Scientist: The target is a nucleotidyltransferase substrate binding protein from Deinococci, or possibly one domain of it: MDRLAQRISIAHRALETLAELPLGSSADTVIRDAAIQRFEYTLEAVWKAAQLYFRECEGIDLASPKSPKGVVRACYEVGILTEAEGRWGMQMVDDRNSTAHTYNEELAKAIFSRLPEHLALMRRLLEALGRNA

The starting binder is a nanobody: EVQLVESGGGLVQAGESLRLSCAASGSISSYAFLGWYRQPPGKQREGVAAIFSGDELYYAESVKGRFAISKANAKNTVYLQMNSLRPEDTAVYYCKVAEDSKQYWGQGTQVTVSS

Computed backbone of the complex, before any changes:
């Protein structure tokens, strides 16, 4: 359990770096690019915490090569997220996959506009992992 | 709410087989997760086998090739066929189903494998 608590703490610290940016309105490209980058590494940290949760709390090894969508799906299937939260998580993974193409201005703006909801979901997921640990 | 009742456990010799059943009080076709877990003496509960949605199967490495999970929706029952049993398979076996942040556990059935 020490390892899971540590992973959750790491993910929470990453999440706070995203949360401190002004996400609720239009922002210059510097702020938007920073927010998208922080979203990328925050989701990576949340993903690692979820995989460790499965290993340590469910006794299920989702080790490579379970996809990010597969981990989100597993979270709602085993009962740590609602189905609705899992469905929103699929959108979040799609946005993460699309960050490789944010040289496209319209895509970058679209992803940025969804970051407040992604932030809320990632916070909810970390809380759920901690409660079920 | 669903009730789960495991059966089929017992005392067997190494190398023998057992088939565990988990009878649900309601439809299992609506659950996104059906699984078997075990708790060996003095250890944490661990996942053994599971059926995820889309009939995707999971097996713990220690049981792969020896155990098989299946279900019969018409009977609202989940099964675990356990072949080539070993003393280290000794544990209380639990059934779990889950959907929409709700988890339901059975009370467990003891499996003891003597050498």
């Amino acid at each position: 359990m020490d390892r899971l608590a540590q992973r959750i703490s790491i993910a929470h610290r990453a999440l706070e770096t995203l949360a401190e940016l002004p996400l609720g309105s239009s922002a210059d490209t510097v702020i938007r690019d920073a927010a998208i980058q922080r979203f990328e590494y925050t989701l990576e940290a949340v993903w690692k915490a979820a995989q460790l949760y499965f290993r340590e709390c469910e006794g299920i090894d989702l080790a490579s090569p379970k996809s990010p969508k597969g981990v989100v799906r597993a979270c709602y299937e085993v009962g740590i997220l609602t189905e609705a939260e899992g469905r929103w998580g699929m959108q979040m993974v799609d946005d993460r996959n699309s960050t490789a193409h944010t040289y496209n201005e319209e895509l970058a703006k679209a992803i940025f506009s969804r970051l407040p909801e992604h932030l809320a979901l990632m916070r909810r997921l970390l809380e759920a992992l901690g409660r079920n640990a | 709410e669903v009730q789960l009742v495991e059966s089929g456990g017992g005392l067997v010799q190494a190398g023998e087989s057992l088939r565990l059943s988990c009878a649900a009080s309601g439809s299992i076709s609506s659950y996104a997760f059906l699984g078997w877990y075990r708790q060996p003496p003095g250890k944490q509960r661990e996942g053994v086998a599971a059926i995820f949605s889309g009939d995707e199967l999971y097996y713990a490495e220690s049981v792969k090739g020896r155990f098989a999970i299946s279900k019969a929706n018409a009977k609202n029952t989940v099964y675990l066929q356990m072949n080539s049993l070993r003393p280290e398979d000794t544990a209380v076996y639990y059934c779990k189903v889950a959907e929409d942040s709700k988890q339901y556990w059975g009370q467990g059935t003891q499996v003891t494998v003597s050498s």

Numbering runs sequentially along each chain, with no antibody scheme. Where does the nanobody sit?

Colleague: On a patch of helices and loops, mainly the target's Glu58 to Ile60 and Ala74 to Glu83. All three CDRs and some framework residues make contact. Every structure and outcome here is computed, not measured.

Scientist: Take F52Y. The binder's Phe52, in CDR2, packs against the target's Ala74, Glu77 and Val78. Is the change expected to increase affinity?

Colleague: No, a large decrease is expected, and the variant cannot be placed reliably. This largely nonpolar patch may offer the added hydroxyl neither room nor a partner.

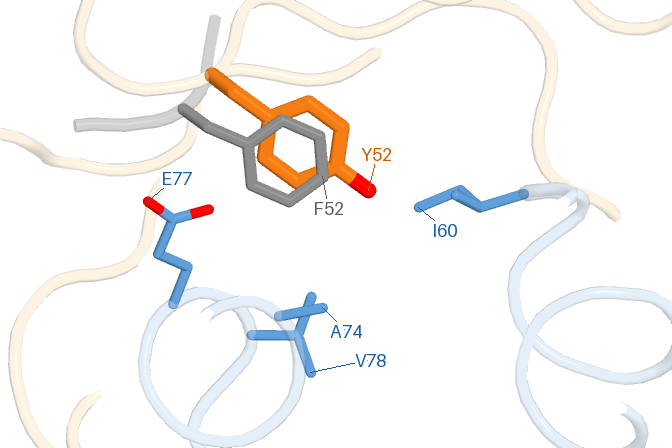
F52Y near the target's Ile60, Ala74, Glu77 and Val78, with the old side chain gray, the new one orange and target residues blue. The close-ups each come from a single predicted structure, whose polar contacts are dashed; a bond that most other predictions lack is treated as absent in the text.

Scientist: The binder's Phe33, in CDR1, rests on the target's Glu77 and Val78. Is binding lost with F33E?

Colleague: Yes, predicted binding declines sharply, with no dependable pose. A negative charge beside Glu77 is probably repelled.

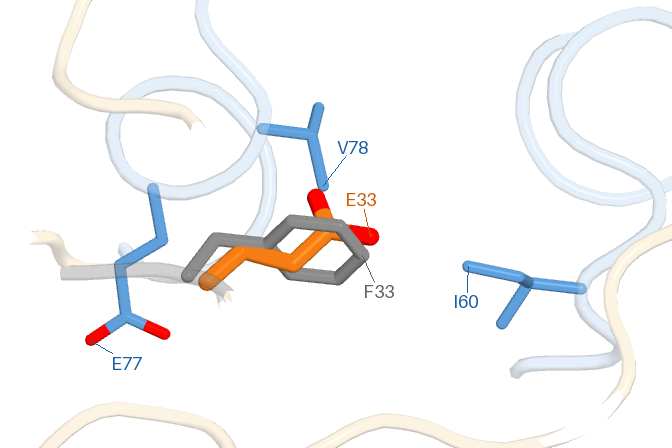
F33E overlaid on the earlier design's pose, with the target's Ile60, Glu77 and Val78.

Scientist: The binder's Ser53, in CDR2, hydrogen-bonds to the target's Glu77 through its backbone and side chain. How does S53P alter the interaction?

Colleague: The predicted interaction is greatly diminished, and the pose is uncertain. Proline has neither a backbone NH nor a hydroxyl, so it presumably cannot hold the carboxylate.

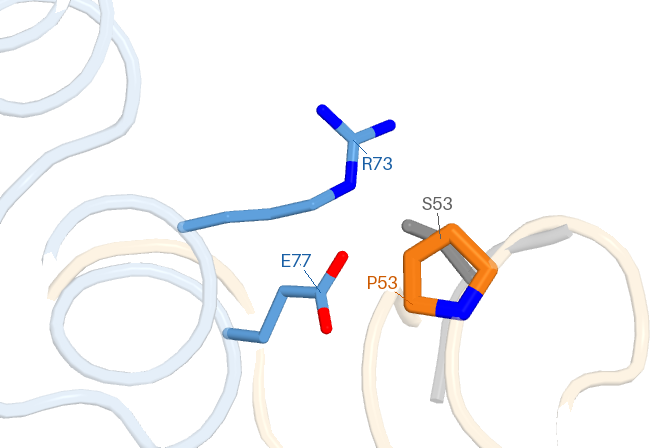
S53P overlaid on the earlier design's pose, with the target's Arg73 and Glu77.

Scientist: Back to the binder's Phe33, on the target's Glu77 and Val78. Is F33G tolerated without loss of affinity?

Colleague: Yes, and predicted affinity even improves, making this the running best. Gly33 forms a backbone-to-backbone hydrogen bond with Glu77. The binder's Ala32 gains the target's Tyr76, Phe52 gains Ile60, and Gly47 shifts its backbone bond from the target's Glu58 to Cys57. Removing the ring seems to let the main chain approach, without the charge glutamate brought.

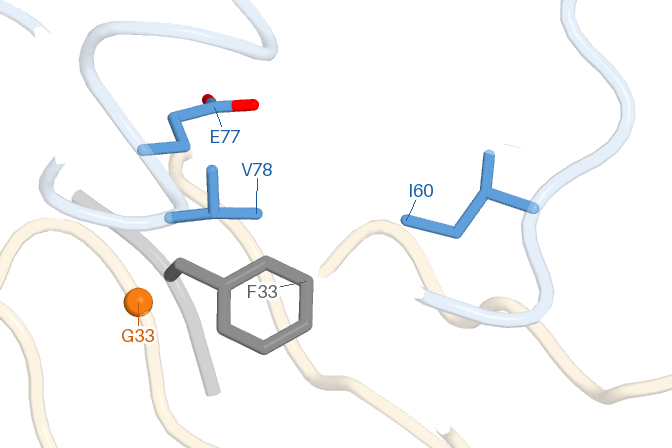
F33G with the target's Ile60, Glu77 and Val78.

Scientist: On that design, the binder's Tyr59, in CDR2, only grazes the target's Gly59. Should Y59F raise affinity?

Colleague: No, a decrease is expected, and no clear pose emerges. So faint a contact doesn't explain the result.

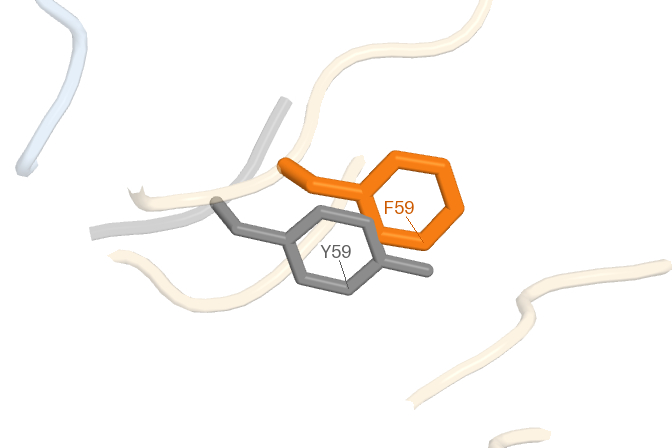
Y59F, with no target residue close enough to be drawn.

Scientist: The binder's Asp100, in CDR3, packs against the target's Thr82 and hydrogen-bonds to the backbone of Glu83. Does D100N cost binding?

Colleague: Yes, modelled binding falls steeply, and the placement is unreliable. Asp100 may cap the start of the helix at Glu83, where a carboxylate would accept a backbone NH more strongly than a neutral amide.

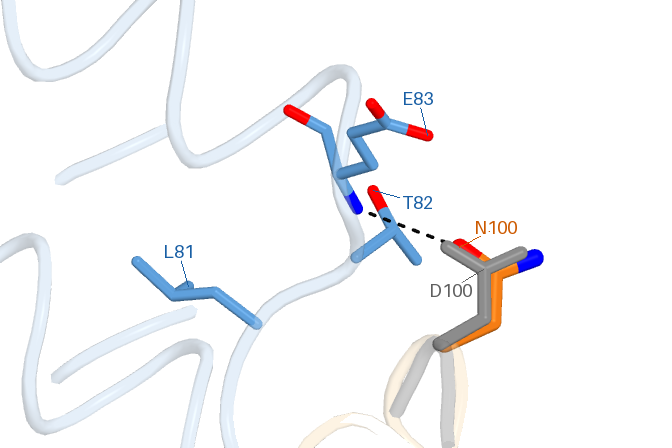
D100N with the target's Leu81, Thr82 and Glu83.

Scientist: The binder's Lys96, also in CDR3, forms a salt bridge with the target's Glu58 and a hydrogen bond to the backbone of Val78. What does K96V do to the interaction?

Colleague: It is predicted to be much weaker, with no settled pose. Short, uncharged valine can make neither bond, which likely explains the drop.

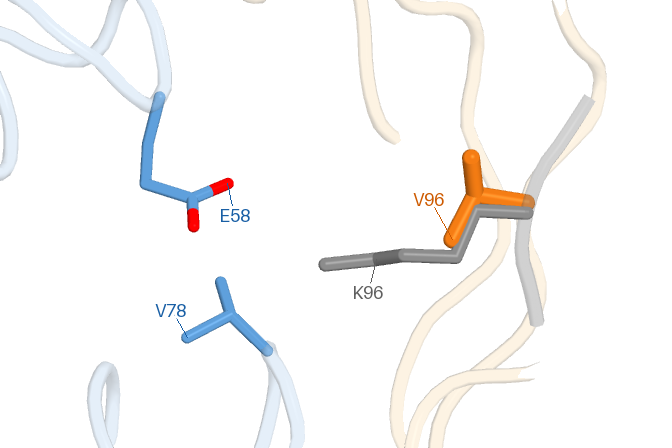
K96V overlaid on the earlier design's pose, with the target's Glu58 and Val78.

Scientist: The binder's Tyr58, in CDR2, lies against the target's Ile60 and hydrogen-bonds to Lys66. Is Y58P tolerated?

Colleague: No, much of the predicted affinity is lost, and the binder's position is unclear. Proline probably gives up the flat face against Ile60 and may distort the binder's strand.

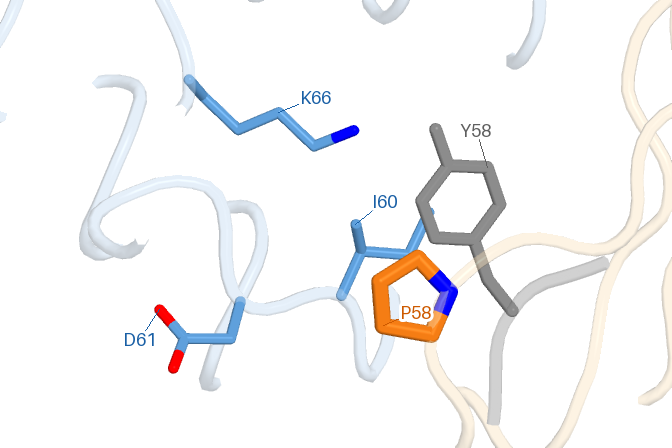
Y58P overlaid on the earlier design's pose, with the target's Ile60, Asp61 and Lys66.

Scientist: The binder's Phe52 now touches the target's Ile60, Glu77 and Val78. Is F52N expected to increase affinity?

Colleague: No, a decrease is expected, without a trustworthy pose. Asparagine is smaller and polar. Together with tyrosine, it suggests that this spot prefers a wholly nonpolar ring.

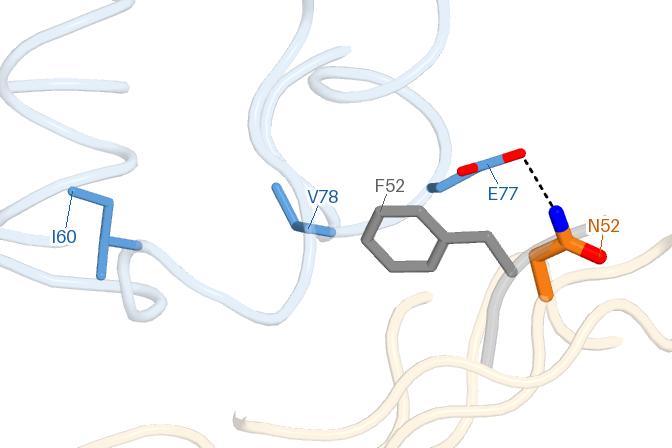
F52N with the target's Ile60, Glu77 and Val78.

Scientist: The binder's Lys102, in CDR3, just brushes the target's Gly79. Is binding lost with K102A?

Colleague: Yes, predicted binding declines heavily, and no firm pose is found. The contacts don't account for that. Lysine might support the loop's shape or complement the acidic target from a distance.

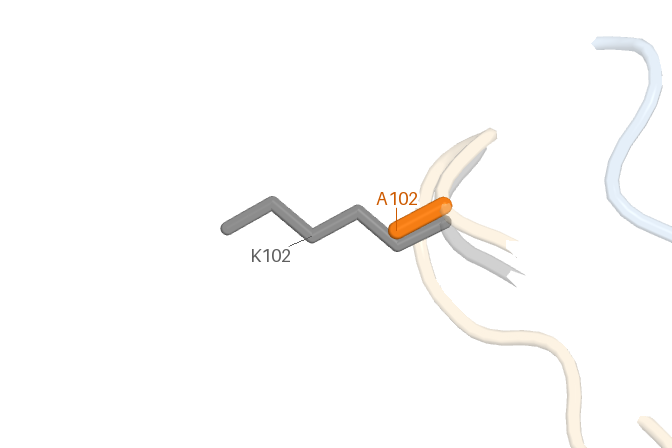
K102A, with no target residue close enough to be drawn.

Scientist: Again the binder's Tyr58, touching the target's Ile60 and Lys66. How does Y58H alter the interaction?

Colleague: The predicted interaction is greatly enhanced, and this becomes the running best. His58 still packs against Ile60 but drops the Lys66 bond. The binder's Gly33 adds a backbone bond to the target's Glu77 side chain, Ser53 adds one to Arg73, and Phe52 regains Ala74. Unlike proline, histidine keeps a flat ring, and its smaller size may let the neighbouring loops seat better.

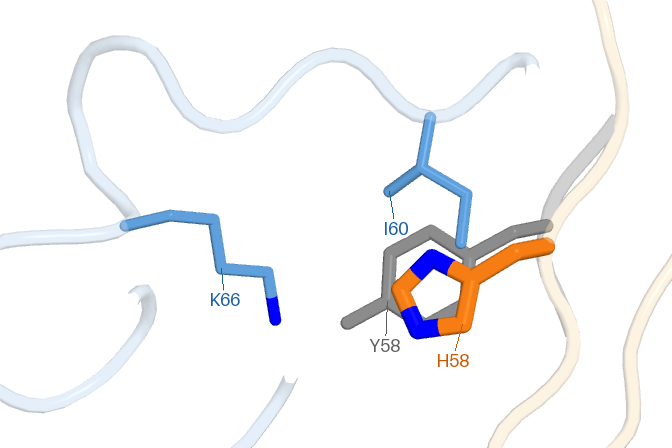
Y58H with the target's Ile60 and Lys66.

Scientist: With Gly33 and His58 in place, the binder's Glu56, in CDR2, forms salt bridges with the target's Lys66 and Arg73. Can it take E56S without losing affinity?

Colleague: No, the predicted loss is large. Ser56 makes no lasting contact. The binder also loses Gly33's bond to the Glu77 side chain, Gly47's bond to Cys57 and Phe52's packing on Ala74. The charge pairing may help position the whole binder.

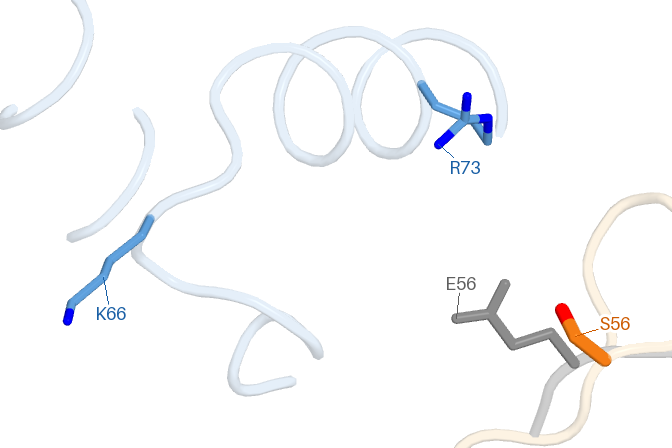
E56S with the target's Lys66 and Arg73.

Scientist: The binder's Ser53 now bonds to the target's Arg73 as well as Glu77. Should S53Y raise affinity?

Colleague: No, a large decrease is expected. Tyr53 hardly reaches Glu77. The binder's Ser101 gains a backbone bond with the target's Leu81, but Gly33 loses its bond to the Glu77 side chain, Phe52 loses Ala74, and Glu56 loses Arg73. The ring is probably too bulky to bond at serine's close range.

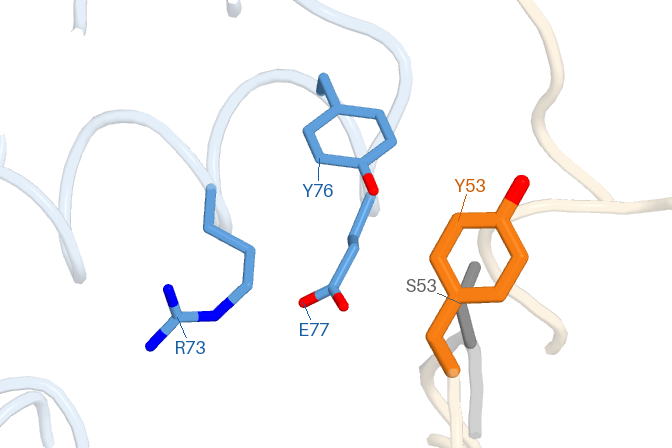
S53Y with the target's Arg73, Tyr76 and Glu77.

Scientist: The binder's Gly33 uses its backbone to bond to the main chain and side chain of the target's Glu77. Does G33F cost binding?

Colleague: Yes, modelled binding falls steeply, and the pose becomes doubtful. The starting design accommodated phenylalanine, but the present arrangement appears to need a close backbone approach that the ring blocks.

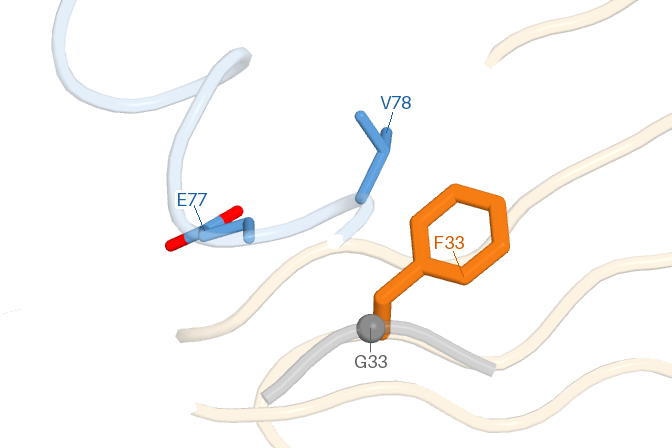
G33F with the target's Glu77 and Val78.

Scientist: The binder's Gly54, in CDR2, has no consistent contact with the target. What does G54N do to the interaction?

Colleague: It is predicted to be enhanced, giving a new running best. Asn54 packs against the target's Arg73, as Phe52 now does. In exchange, Phe52 leaves Val78, and the binder's Ser53 and Glu56 lose their bonds to Arg73. Asparagine can adopt many of the turn shapes glycine does while adding contact surface, which may outweigh those losses.

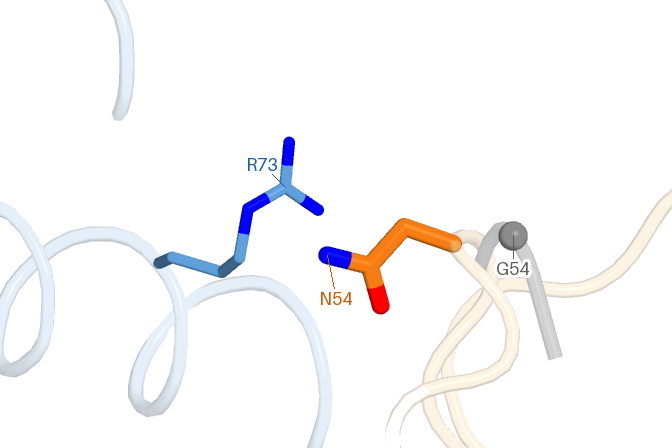
G54N with the target's Arg73.

Scientist: With Asn54 carried forward, the binder's Ser53 still holds the target's Glu77 by backbone and side chain. Is S53E tolerated?

Colleague: No, predicted affinity drops a long way. Glu53 hydrogen-bonds to the target's Tyr76, packs against Tyr76 and Glu77, and keeps the backbone bond, but it puts its negative charge next to Glu77's. Gly33 loses its bond to that side chain, and Phe52 and Asn54 come off Arg73. Repulsion likely contributes, and like proline and tyrosine, glutamate cannot supply a short-range hydroxyl.

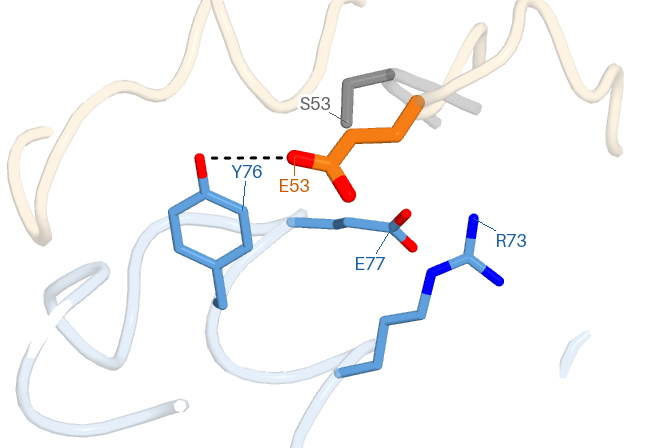
S53E with the target's Arg73, Tyr76 and Glu77.

Scientist: The binder's Ser101, in CDR3, rests on the target's Leu81 and Thr82. Is S101R expected to increase affinity?

Colleague: No, essentially no change is expected, so the running best stands. Arg101 forms a salt bridge with the target's Glu85 and packs against Thr82 and Arg124, but sits near Arg124's positive charge. The binder's Gln103 also stops packing against Gly79. The gains and costs plausibly cancel.

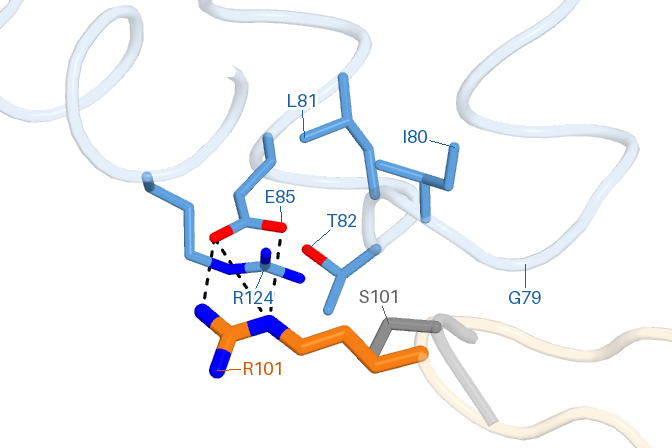
S101R with the target's Gly79, Ile80, Leu81, Thr82, Glu85 and Arg124.

Scientist: Which design comes out best overall?

Colleague: The one carrying F33G, Y58H and G54N. It has a confidently modelled interface and is predicted to bind far better than the start: EVQLVESGGGLVQAGESLRLSCAASGSISSYAGLGWYRQPPGKQREGVAAIFSNDELHYAESVKGRFAISKANAKNTVYLQMNSLRPEDTAVYYCKVAEDSKQYWGQGTQVTVSS

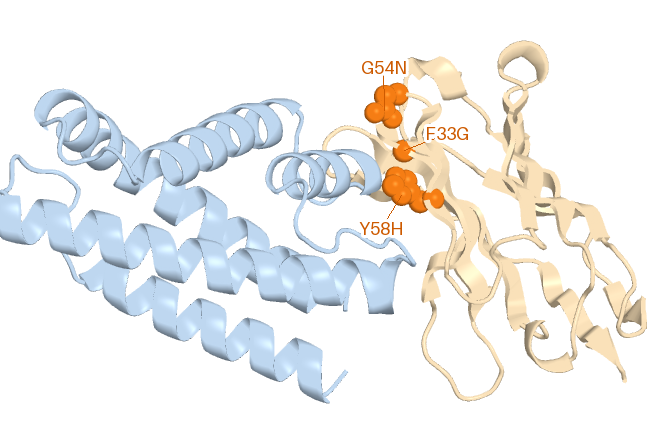
The whole final complex, with the target pale blue, the binder pale orange and side chains that differ from the start as orange spheres.

Scientist: What does this target want from a binder?

Colleague: The predictions favor a close fit around the target's Glu77, with glycine at binder position 33 and serine at 53 supplying hydrogen bonds. Beside them, they favor nonpolar phenylalanine at 52, a compact histidine ring at 58 against the target's Ile60, and asparagine at 54 against Arg73.

In CDR3, they favor positive Lys96 for the target's Glu58 and negative Asp100 for the backbone of Glu83, while position 101 accepts serine or arginine. The binder's Glu56 is worth keeping, although it was tested before Asn54 arrived and is not among the final design's main contacts. Tyr59 and Lys102 are also preferred, for reasons the contacts leave open.

The predictions disfavor acidic or bulky side chains at 33 and 53, polar groups at 52, proline at 53 or 58, and removing the charge at 56, 96 or 100.